# Reading an antibody interface with a ParE-like toxin

The target is a bacterial ParE-like toxin domain from a type II toxin-antitoxin system: MRILVTPTFERTVKKLHRQQKTALDEAVRTIASQPAAGETKVGDLAGVQVYKFRMGNLLCLLACRALDENTLKLLMVGPHENFYRDLKRLDG

The starting binder is an antibody Fv: VH: QVQLKQSGPGLVAPSQSLSITCTVSGFSLADYIISWVRQPPGKGLEWLGVIFPRGTTAYNSALKSRLTISKDNSKSQVFLKMNSLQSEDTARYYCASQLYPDDGMKYWGQGTSVTVSA VL: DVLMTQSPLSLPVSLGDQASISCRSSQSLKGYSGDPLLEWYLQKPGQSPKLLIYKVSNRASGVPNRFSGSGSGTDFTLKISRVEAEDLGVYYCFQSGYLPMTFGGGTKLEIK

Predicted structure:
Amino acid sequence: MRILVTPTFERTVKKLHRQQKTALDEAVRTIASQPAAGETKVGDLAGVQVYKFRMGNLLCLLACRALDENTLKLLMVGPHENFYRDLKRLDG
Amino acid sequence: QVQLKQSGPGLVAPSQSLSITCTVSGFSLADYIISWVRQPPGKGLEWLGVIFPRGTTAYNSALKSRLTISKDNSKSQVFLKMNSLQSEDTARYYCASQLYPDDGMKYWGQGTSVTVSA
Amino acid sequence: DVLMTQSPLSLPVSLGDQASISCRSSQSLKGYSGDPLLEWYLQKPGQSPKLLIYKVSNRASGVPNRFSGSGSGTDFTLKISRVEAEDLGVYYCFQSGYLPMTFGGGTKLEIK
């Protein structure tokens, strides 16, 4: 499975502490190995999958889109608050 | 201080199942990433699968249908189960651990020699 | 699956020689966080593998500075500046960034 990222995703990851990166790594590997594990979105976000996971005490969302059978694009990661508003702006 | 100790049978009949237990001491298993690796006699290392801290698993593509990795954090034990063994599954089986995804497999078990009689 | 190809398969040396081992991946190992998760292991006869290098170029604790790793993209190299007897064995590269994780085929470092 090839993994692509948005600039937004990349900037967020660079700001994470090592323990936060560890939680994100497992989440990314989960959705990459089981692309259907995320909640499939509809409407403005059609084709986007969102996966919930915990980063310490914080509930986070990981948004991605399968570009083909072998390619997953990571769109955004962050806390639940304002996540969908920000994701819609990214045209994810 | 970190140790991985392996147990399991050394001789297995064809078509039977293999079960190996890897017991971790010195750290909490809930925080570790555990991989299983095997090495057939005279051949290279082959990655079998992994279990991540929160229980996500992944497997070698060729062996996926026959492998199960699980763990019991309260007992500090990780389990490898492999079904339908054949002679080509004769190998030394290792568990190995790392704390972070990016710092490599620092700690290795002693290995379990498994022979599948023809 | 990411195929890891090592060369040479066997590397005969005299003690004190420099040694260079190549590892090539079938796709770029640049991960989603940017850093390739490319590792090197040494297995001496009768022993479990030992981590030497992680993230391309970082030496594991206790690994002598005569070992160095380098590379990017699909091409990676392990160098040993002055081979000692304890360095003999089989070297494996390993990528852990993509699932399934995959080893290279190994390079045997042995005396001429």

The site is mostly helical, running from F9 to A32, with contributions from strand residues such as I3 and L74 and the N-terminal M1. Target residues carry no prefix, while H: and L: mark the antibody's heavy and light chains, each numbered sequentially.

At the start, CDR-H2 gathers around E26, and CDR-H3 lies against R18, T22 and D25. L:Y32 packs on F9, V28 and L74, while CDR-L3 meets R29. Every structure here, and every verdict on binding, comes from computation rather than experiment. Each round is compared with the working design, the best one so far.

## 1. An acid in CDR-L1

What does L:S33->E do?

Result: The substitution is predicted to be neutral and is not kept. The serine only grazes V13, whereas the longer glutamate packs against it. Valine offers a carboxylate no polar partner, which may be why the extra contact earns nothing.

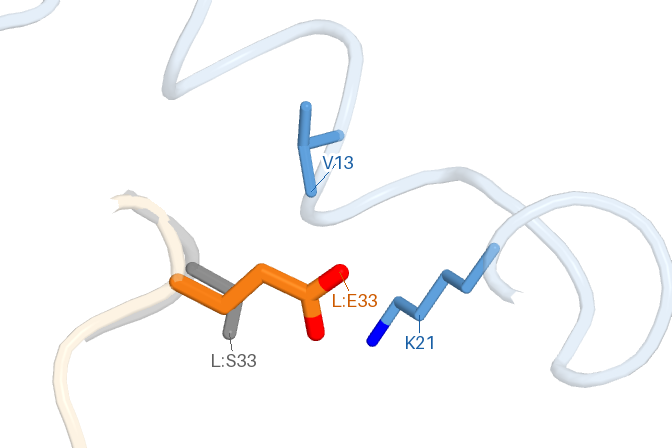
L:S33->E near V13 and K21, with the old side chain gray, the new one orange and target residues blue. Here and below, any dashes link polar atoms that lie close in one sampled model; the text follows the consensus of the predictions, so the two can differ.

## 2. Two positions in CDR-L1

How does L:S33->R fare together with L:L37->I?

Result: Predicted binding is far weaker, and the pair is dropped. The original residues only brush V13 and R29, respectively. The variant has no reliable modelled pose, so its contacts cannot explain the loss, and this round cannot assign it to either substitution.

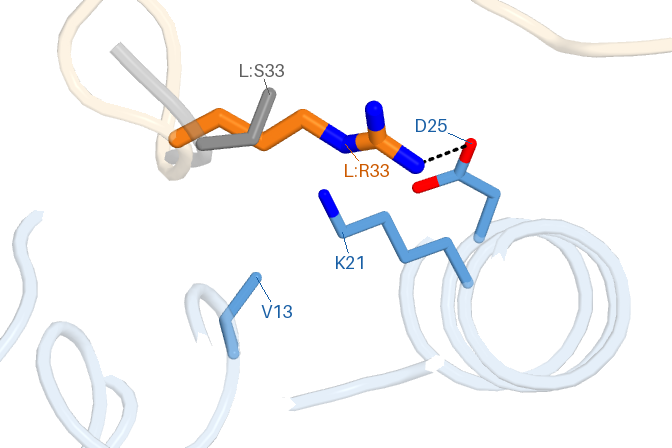
L:S33->R with V13, K21 and D25.

## 3. From ring to amide in CDR-L3

What follows from L:Y98->Q?

Result: The variant is a better predicted binder and becomes the working design. Tyrosine makes only glancing contact with M1, and glutamine lightly touches both M1 and R29. A slimmer, flexible polar side chain may fit this edge more easily, but such faint contacts do not explain the gain.

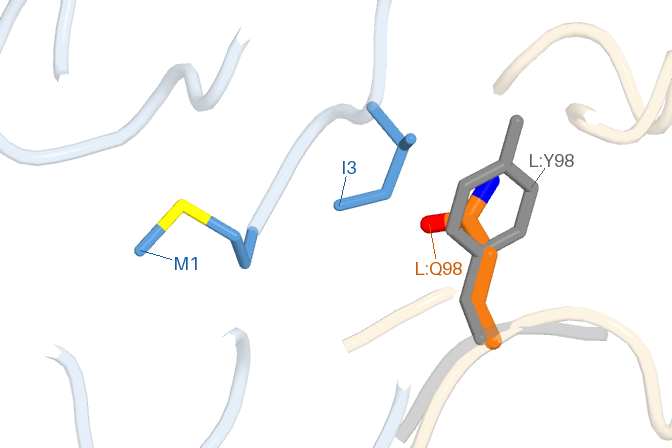
L:Y98->Q with M1 and I3.

## 4. A hydroxyl in CDR-L1

Does L:S33->A change anything?

Result: Predicted binding is essentially unchanged, so serine stays. Alanine skims V13 just as serine does. Since glutamate is also tolerated, the hydroxyl appears to contribute little.

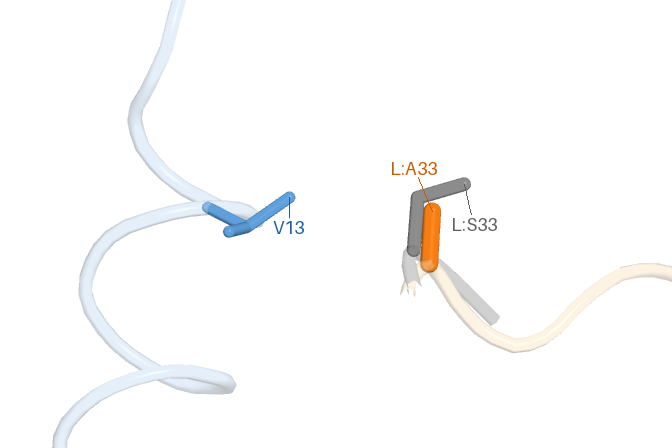
L:S33->A beside V13.

## 5. Charges in CDR-H2 and CDR-L3

What happens when H:R54->S accompanies L:M101->E?

Result: The pair is predicted to be beneficial, and both substitutions enter the working design. H:R54 packs on E26 and makes a backbone-mediated hydrogen bond with it, and the smaller serine also hydrogen-bonds to E26. L:M101 hardly reaches R29, whereas glutamate forms a salt bridge with it.

The pose shifts as well. H:F52 gains packing on T22 and D25, and L:Q27 on R2, while H:G55 and H:T56 lose backbone hydrogen bonds to E26 and H:T56 loses its bond to T30. Pairing an acid with R29 is an appealing explanation, but neither substitution is tested alone.

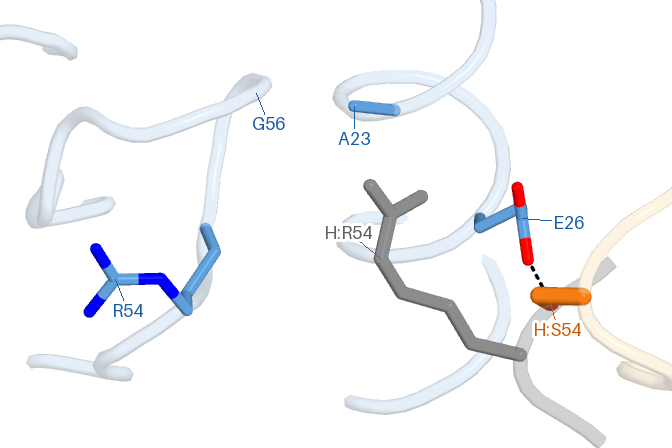
H:R54->S with the target's A23 and E26.

## 6. Side-chain size in CDR-H1 and CDR-H3

How does the interface respond to H:I33->W with H:P101->L?

Result: There is a large predicted loss, and neither is kept. H:I33 has no consistent target contact, but tryptophan reaches R29. Proline packs on T22 and D25, while leucine packs on D25 and R29. L:S96 gains a backbone hydrogen bond to R29, yet H:F52 loses its packing on T22 and D25, and H:T56 its packing on E26. The added bulk may displace CDR-H2.

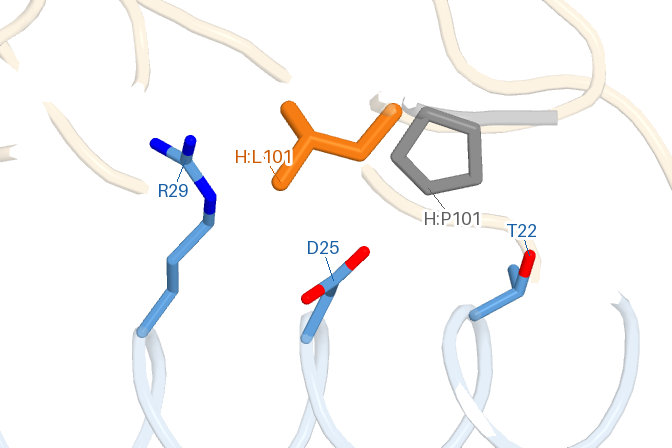
H:P101->L with T22, D25 and R29.

## 7. Tryptophan in CDR-H1

What does H:I33->W do by itself?

Result: It is predicted to be strongly deleterious and is discarded. Unlike isoleucine, the indole packs on D25, E26 and R29. H:Y100 picks up T22 and L:S96 again bonds to R29, but H:F52 loses T22 and D25, and H:T56 loses its hydrogen bond to E26.

The tryptophan seems to win its contacts at the expense of established ones. It is enough to cause a loss like that of round 6, which leaves the effect of H:P101->L unknown.

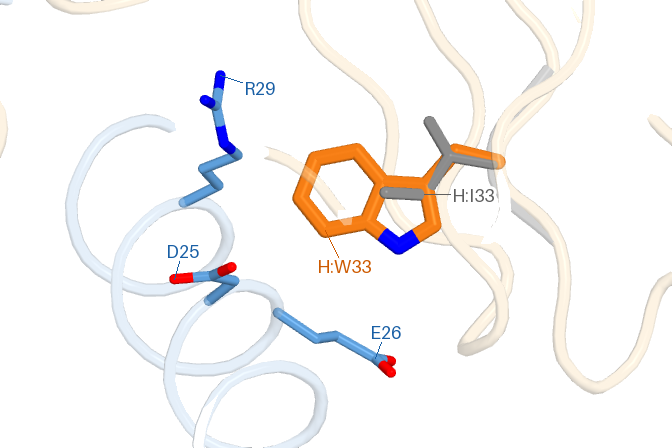
H:I33->W with D25, E26 and R29, the old binder overlaid on the new pose.

## 8. An acid in CDR-L3

Where does L:L99->D lead?

Result: The variant is a much poorer predicted binder, so leucine remains. Both residues make a backbone-to-backbone hydrogen bond with M1, but aspartate trades packing on I3 and R29 for a salt bridge to R29. H:F52 also loses contact with T22, and H:P101 with D25. Because L:E101 already pairs with R29, a second acid probably cannot repay the lost nonpolar contact.

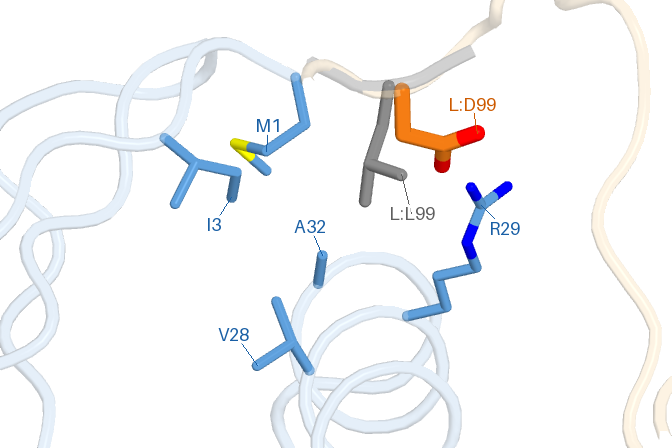
L:L99->D with M1, I3, V28, R29 and A32.

## 9. Small residues in CDR-H1 and CDR-L3

What comes of H:A30->S together with L:S96->A?

Result: Predicted binding is stronger, and both join the working design. Neither position makes sustained contact with the target before or after, so the contacts offer no explanation. An effect on loop shape is possible, and either substitution could be responsible.

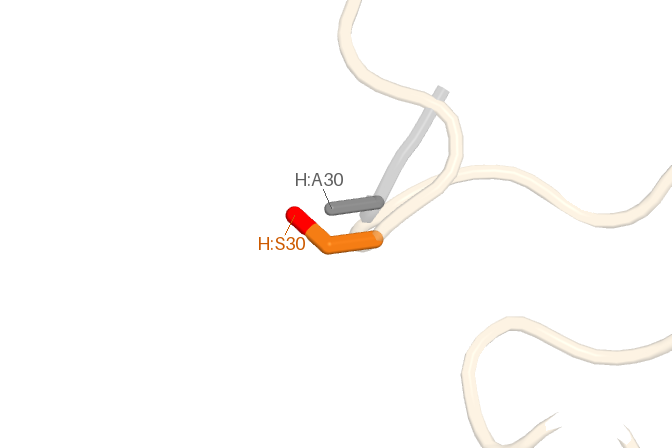
H:A30->S, with no target residue near enough to be shown.

## 10. Serines in both CDR3 loops

How do H:Y100->S and L:Q98->S fare together?

Result: The pair brings a predicted loss and is set aside. H:Y100 packs on R18 and Q19, but serine keeps only R18. L:Q98, which by now packs on I3 and hydrogen-bonds to its backbone, gives way to a serine that just brushes M1 and R2.

H:D102 also loses its salt bridge to R18. New packing by H:I33 and H:P53 on T22, and by H:L99 on R18, apparently fails to compensate. Both serines may be too short, though their effects cannot be separated.

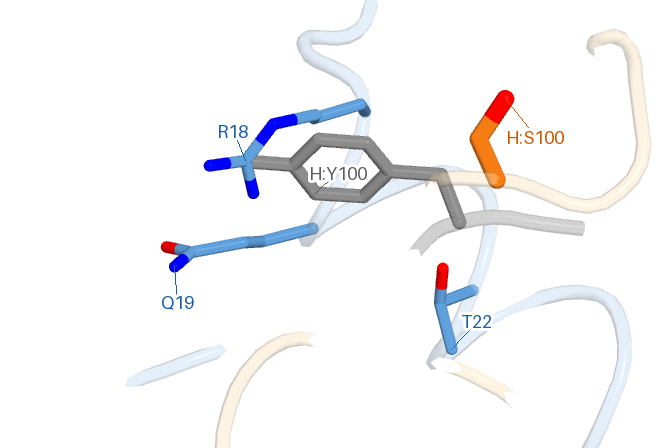
H:Y100->S with R18, Q19 and T22.

## 11. CDR-H1 in the updated design

What does H:I33->W do with the round 9 substitutions in place?

Result: Predicted binding is again much weaker, and isoleucine stays. Isoleucine lightly touches T22, whereas tryptophan packs on D25 and R29. Hydrogen bonds appear from H:S54 to E26, H:T56 to T30 and H:T57 to Q34, but H:T56 stops packing on E26.

H:F52 loses T22 and D25, as it does in rounds 6 and 7. That shared feature suggests the large ring crowds out a useful fit.

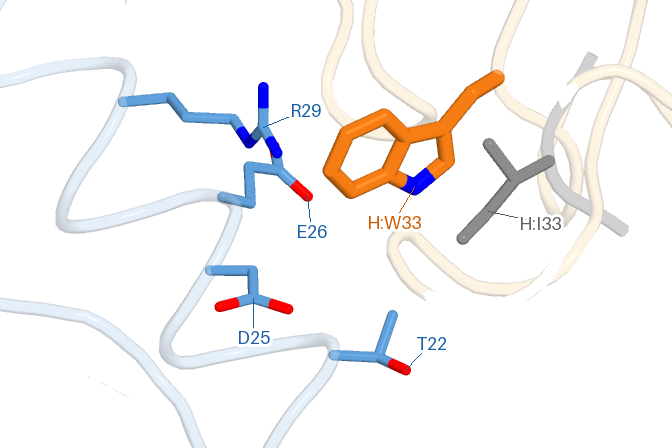
H:I33->W with T22, D25, E26 and R29.

## 12. The glycine at L:34

What is the effect of L:G34->D in CDR-L1?

Result: It is predicted to be highly deleterious and is not adopted. Glycine lies lightly against V13 and K14, while aspartate packs on K14 without forming a salt bridge. These contacts do little to explain so large a loss. The loop may need glycine's backbone freedom or its small size.

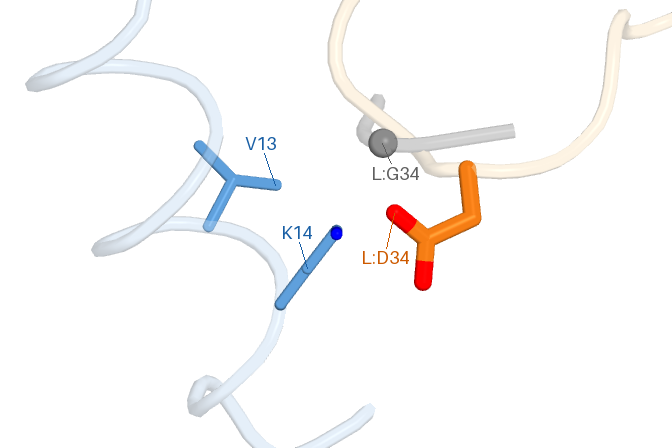
L:G34->D with V13 and K14.

## 13. Aspartates in CDR-H2 and CDR-L3

What happens with H:S54->D and L:E101->D combined?

Result: The variant is a far poorer predicted binder and is dropped. In the working design, H:S54 hydrogen-bonds to E26 and L:E101 pairs with R29. No dependable pose emerges for the variant. An acid at H:54 could repel E26, and the shorter acid at L:101 could fall short of R29, but both ideas are conjecture.

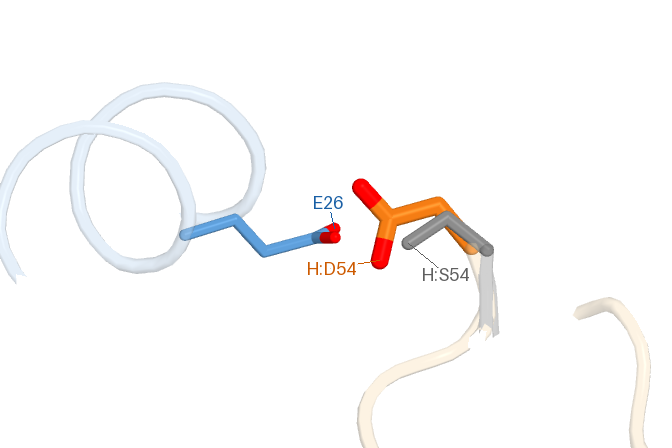
H:S54->D beside E26, with the variant overlaid on the earlier design's pose.

## 14. Arginine in CDR-L1

How does L:S33->R behave alone?

Result: It is predicted to be neutral, and serine is retained. Serine only skims V13 and K21. Arginine makes a backbone-mediated hydrogen bond with K21, packs on D25 and forms a salt bridge with it, but also approaches the like-charged R29. Meanwhile, H:D102 switches its salt bridge from R18 to K21. These effects may cancel.

This casts suspicion on L:L37->I, or the combination, in round 2, although the working design has changed since then.

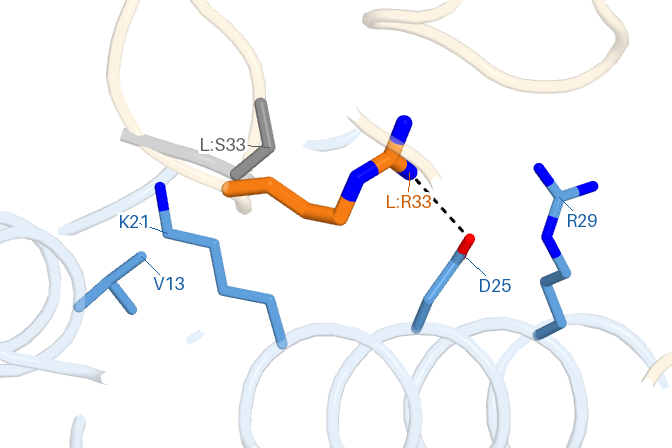
L:S33->R with V13, K21, D25 and R29.

## 15. From aromatic to aliphatic in CDR-L1

What does L:Y32->I do?

Result: The predicted loss is large, so tyrosine stays. It packs on I3, F9, D25, V28 and L74 and hydrogen-bonds to D25. The isoleucine variant cannot be placed with confidence. Isoleucine is hydrophobic but lacks the ring's reach and the hydroxyl, so it probably cannot serve both the nonpolar patch and the neighbouring acid.

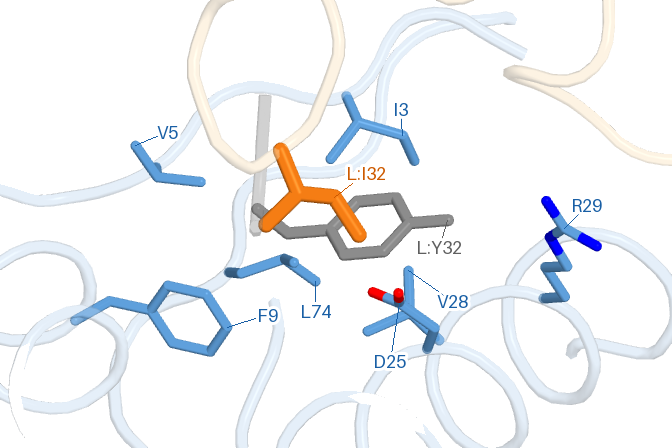
L:Y32->I with I3, F9, D25, V28 and L74.

## 16. Neighbours in CDR-H3

How does H:Y100->F fare alongside H:P101->R?

Result: Predicted binding is weaker, and neither is carried forward. Phenylalanine preserves tyrosine's packing on R18 and Q19. Arginine preserves proline's packing on T22 and D25, adding a backbone-mediated hydrogen bond with T22 and a salt bridge to D25.

However, it also brings positive charge close to R29 and removes proline's rigidity. Either might cost more than the new bonds return, though the missing tyrosine hydroxyl could also matter.

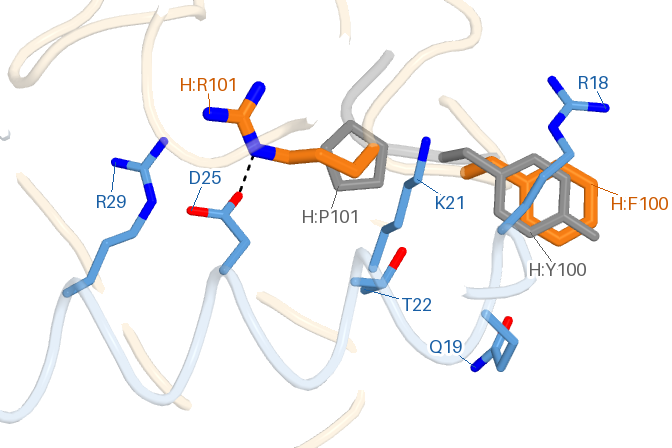
H:Y100->F and H:P101->R with R18, Q19, T22, D25 and R29.

## 17. CDR-L3 in the updated design

What does L:L99->D do in the current working design?

Result: It is predicted to be strongly deleterious, as in round 8, and leucine is kept. Aspartate again gains a salt bridge to R29 while giving up packing on I3 and R29. This time the backbone hydrogen bond with M1 goes too, although L:E101 adds packing on R29. The repeated outcome suggests that this position needs nonpolar packing more than charge.

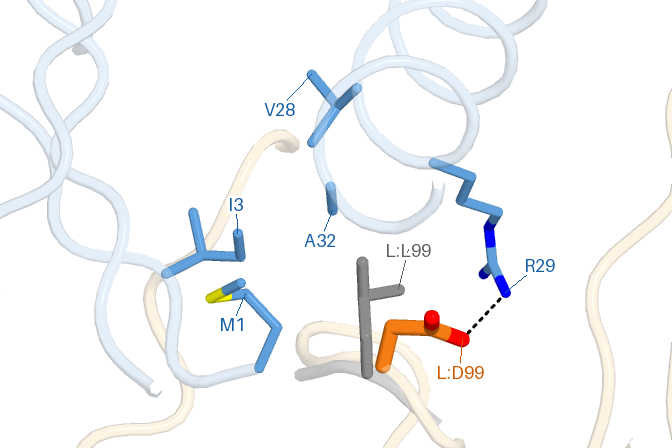
L:L99->D with M1, I3, V28, R29 and A32.

## What the target wants

The best design overall comes from round 9 and carries H:A30->S, H:R54->S, L:S96->A, L:Y98->Q and L:M101->E. It is a far better predicted binder than the starting antibody, with a confidently modelled interface.

Its sequence is: VH: QVQLKQSGPGLVAPSQSLSITCTVSGFSLSDYIISWVRQPPGKGLEWLGVIFPSGTTAYNSALKSRLTISKDNSKSQVFLKMNSLQSEDTARYYCASQLYPDDGMKYWGQGTSVTVSA VL: DVLMTQSPLSLPVSLGDQASISCRSSQSLKGYSGDPLLEWYLQKPGQSPKLLIYKVSNRASGVPNRFSGSGSGTDFTLKISRVEAEDLGVYYCFQAGQLPETFGGGTKLEIK

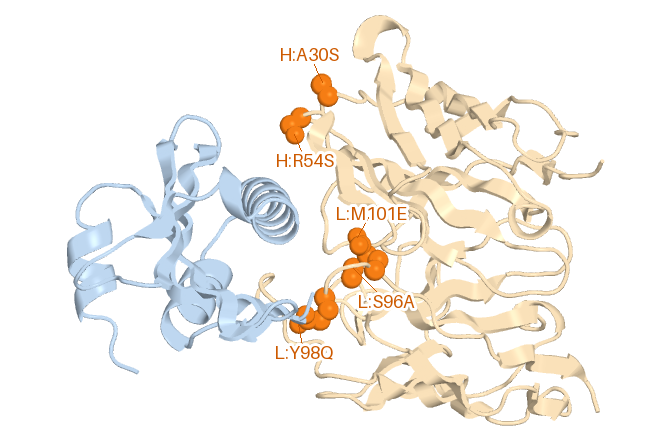
The final complex, with the target pale blue, the binder pale orange and side chains that differ from the start shown as orange spheres.

The predictions favor tyrosine at L:32, spanning I3, F9, V28 and L74 while bonding to D25, and leucine at L:99 against I3 and R29. Glutamine suits L:98, where it ends up bonding to the I3 backbone.

Along the helical face, the favored design packs H:F52 on T22, D25, E26 and R29, H:P101 on T22 and D25, and H:Y100 on R18 and Q19. The small hydroxyl-bearing H:S54 and H:T56 meet E26. Opposite charges pair L:E101 with R29, H:D102 and H:D103 with R18, and L:K30 with E10. These roles rest on modelled contacts or paired substitutions rather than individual tests.

L:33 tolerates small, acidic or basic residues without predicted gain. The predictions argue against tryptophan at H:33, aspartate at L:34 or L:99, and isoleucine at L:32, and they suggest caution with arginines that reach for D25 beside R29. Above all, they favor new polar contacts that leave the existing packing intact.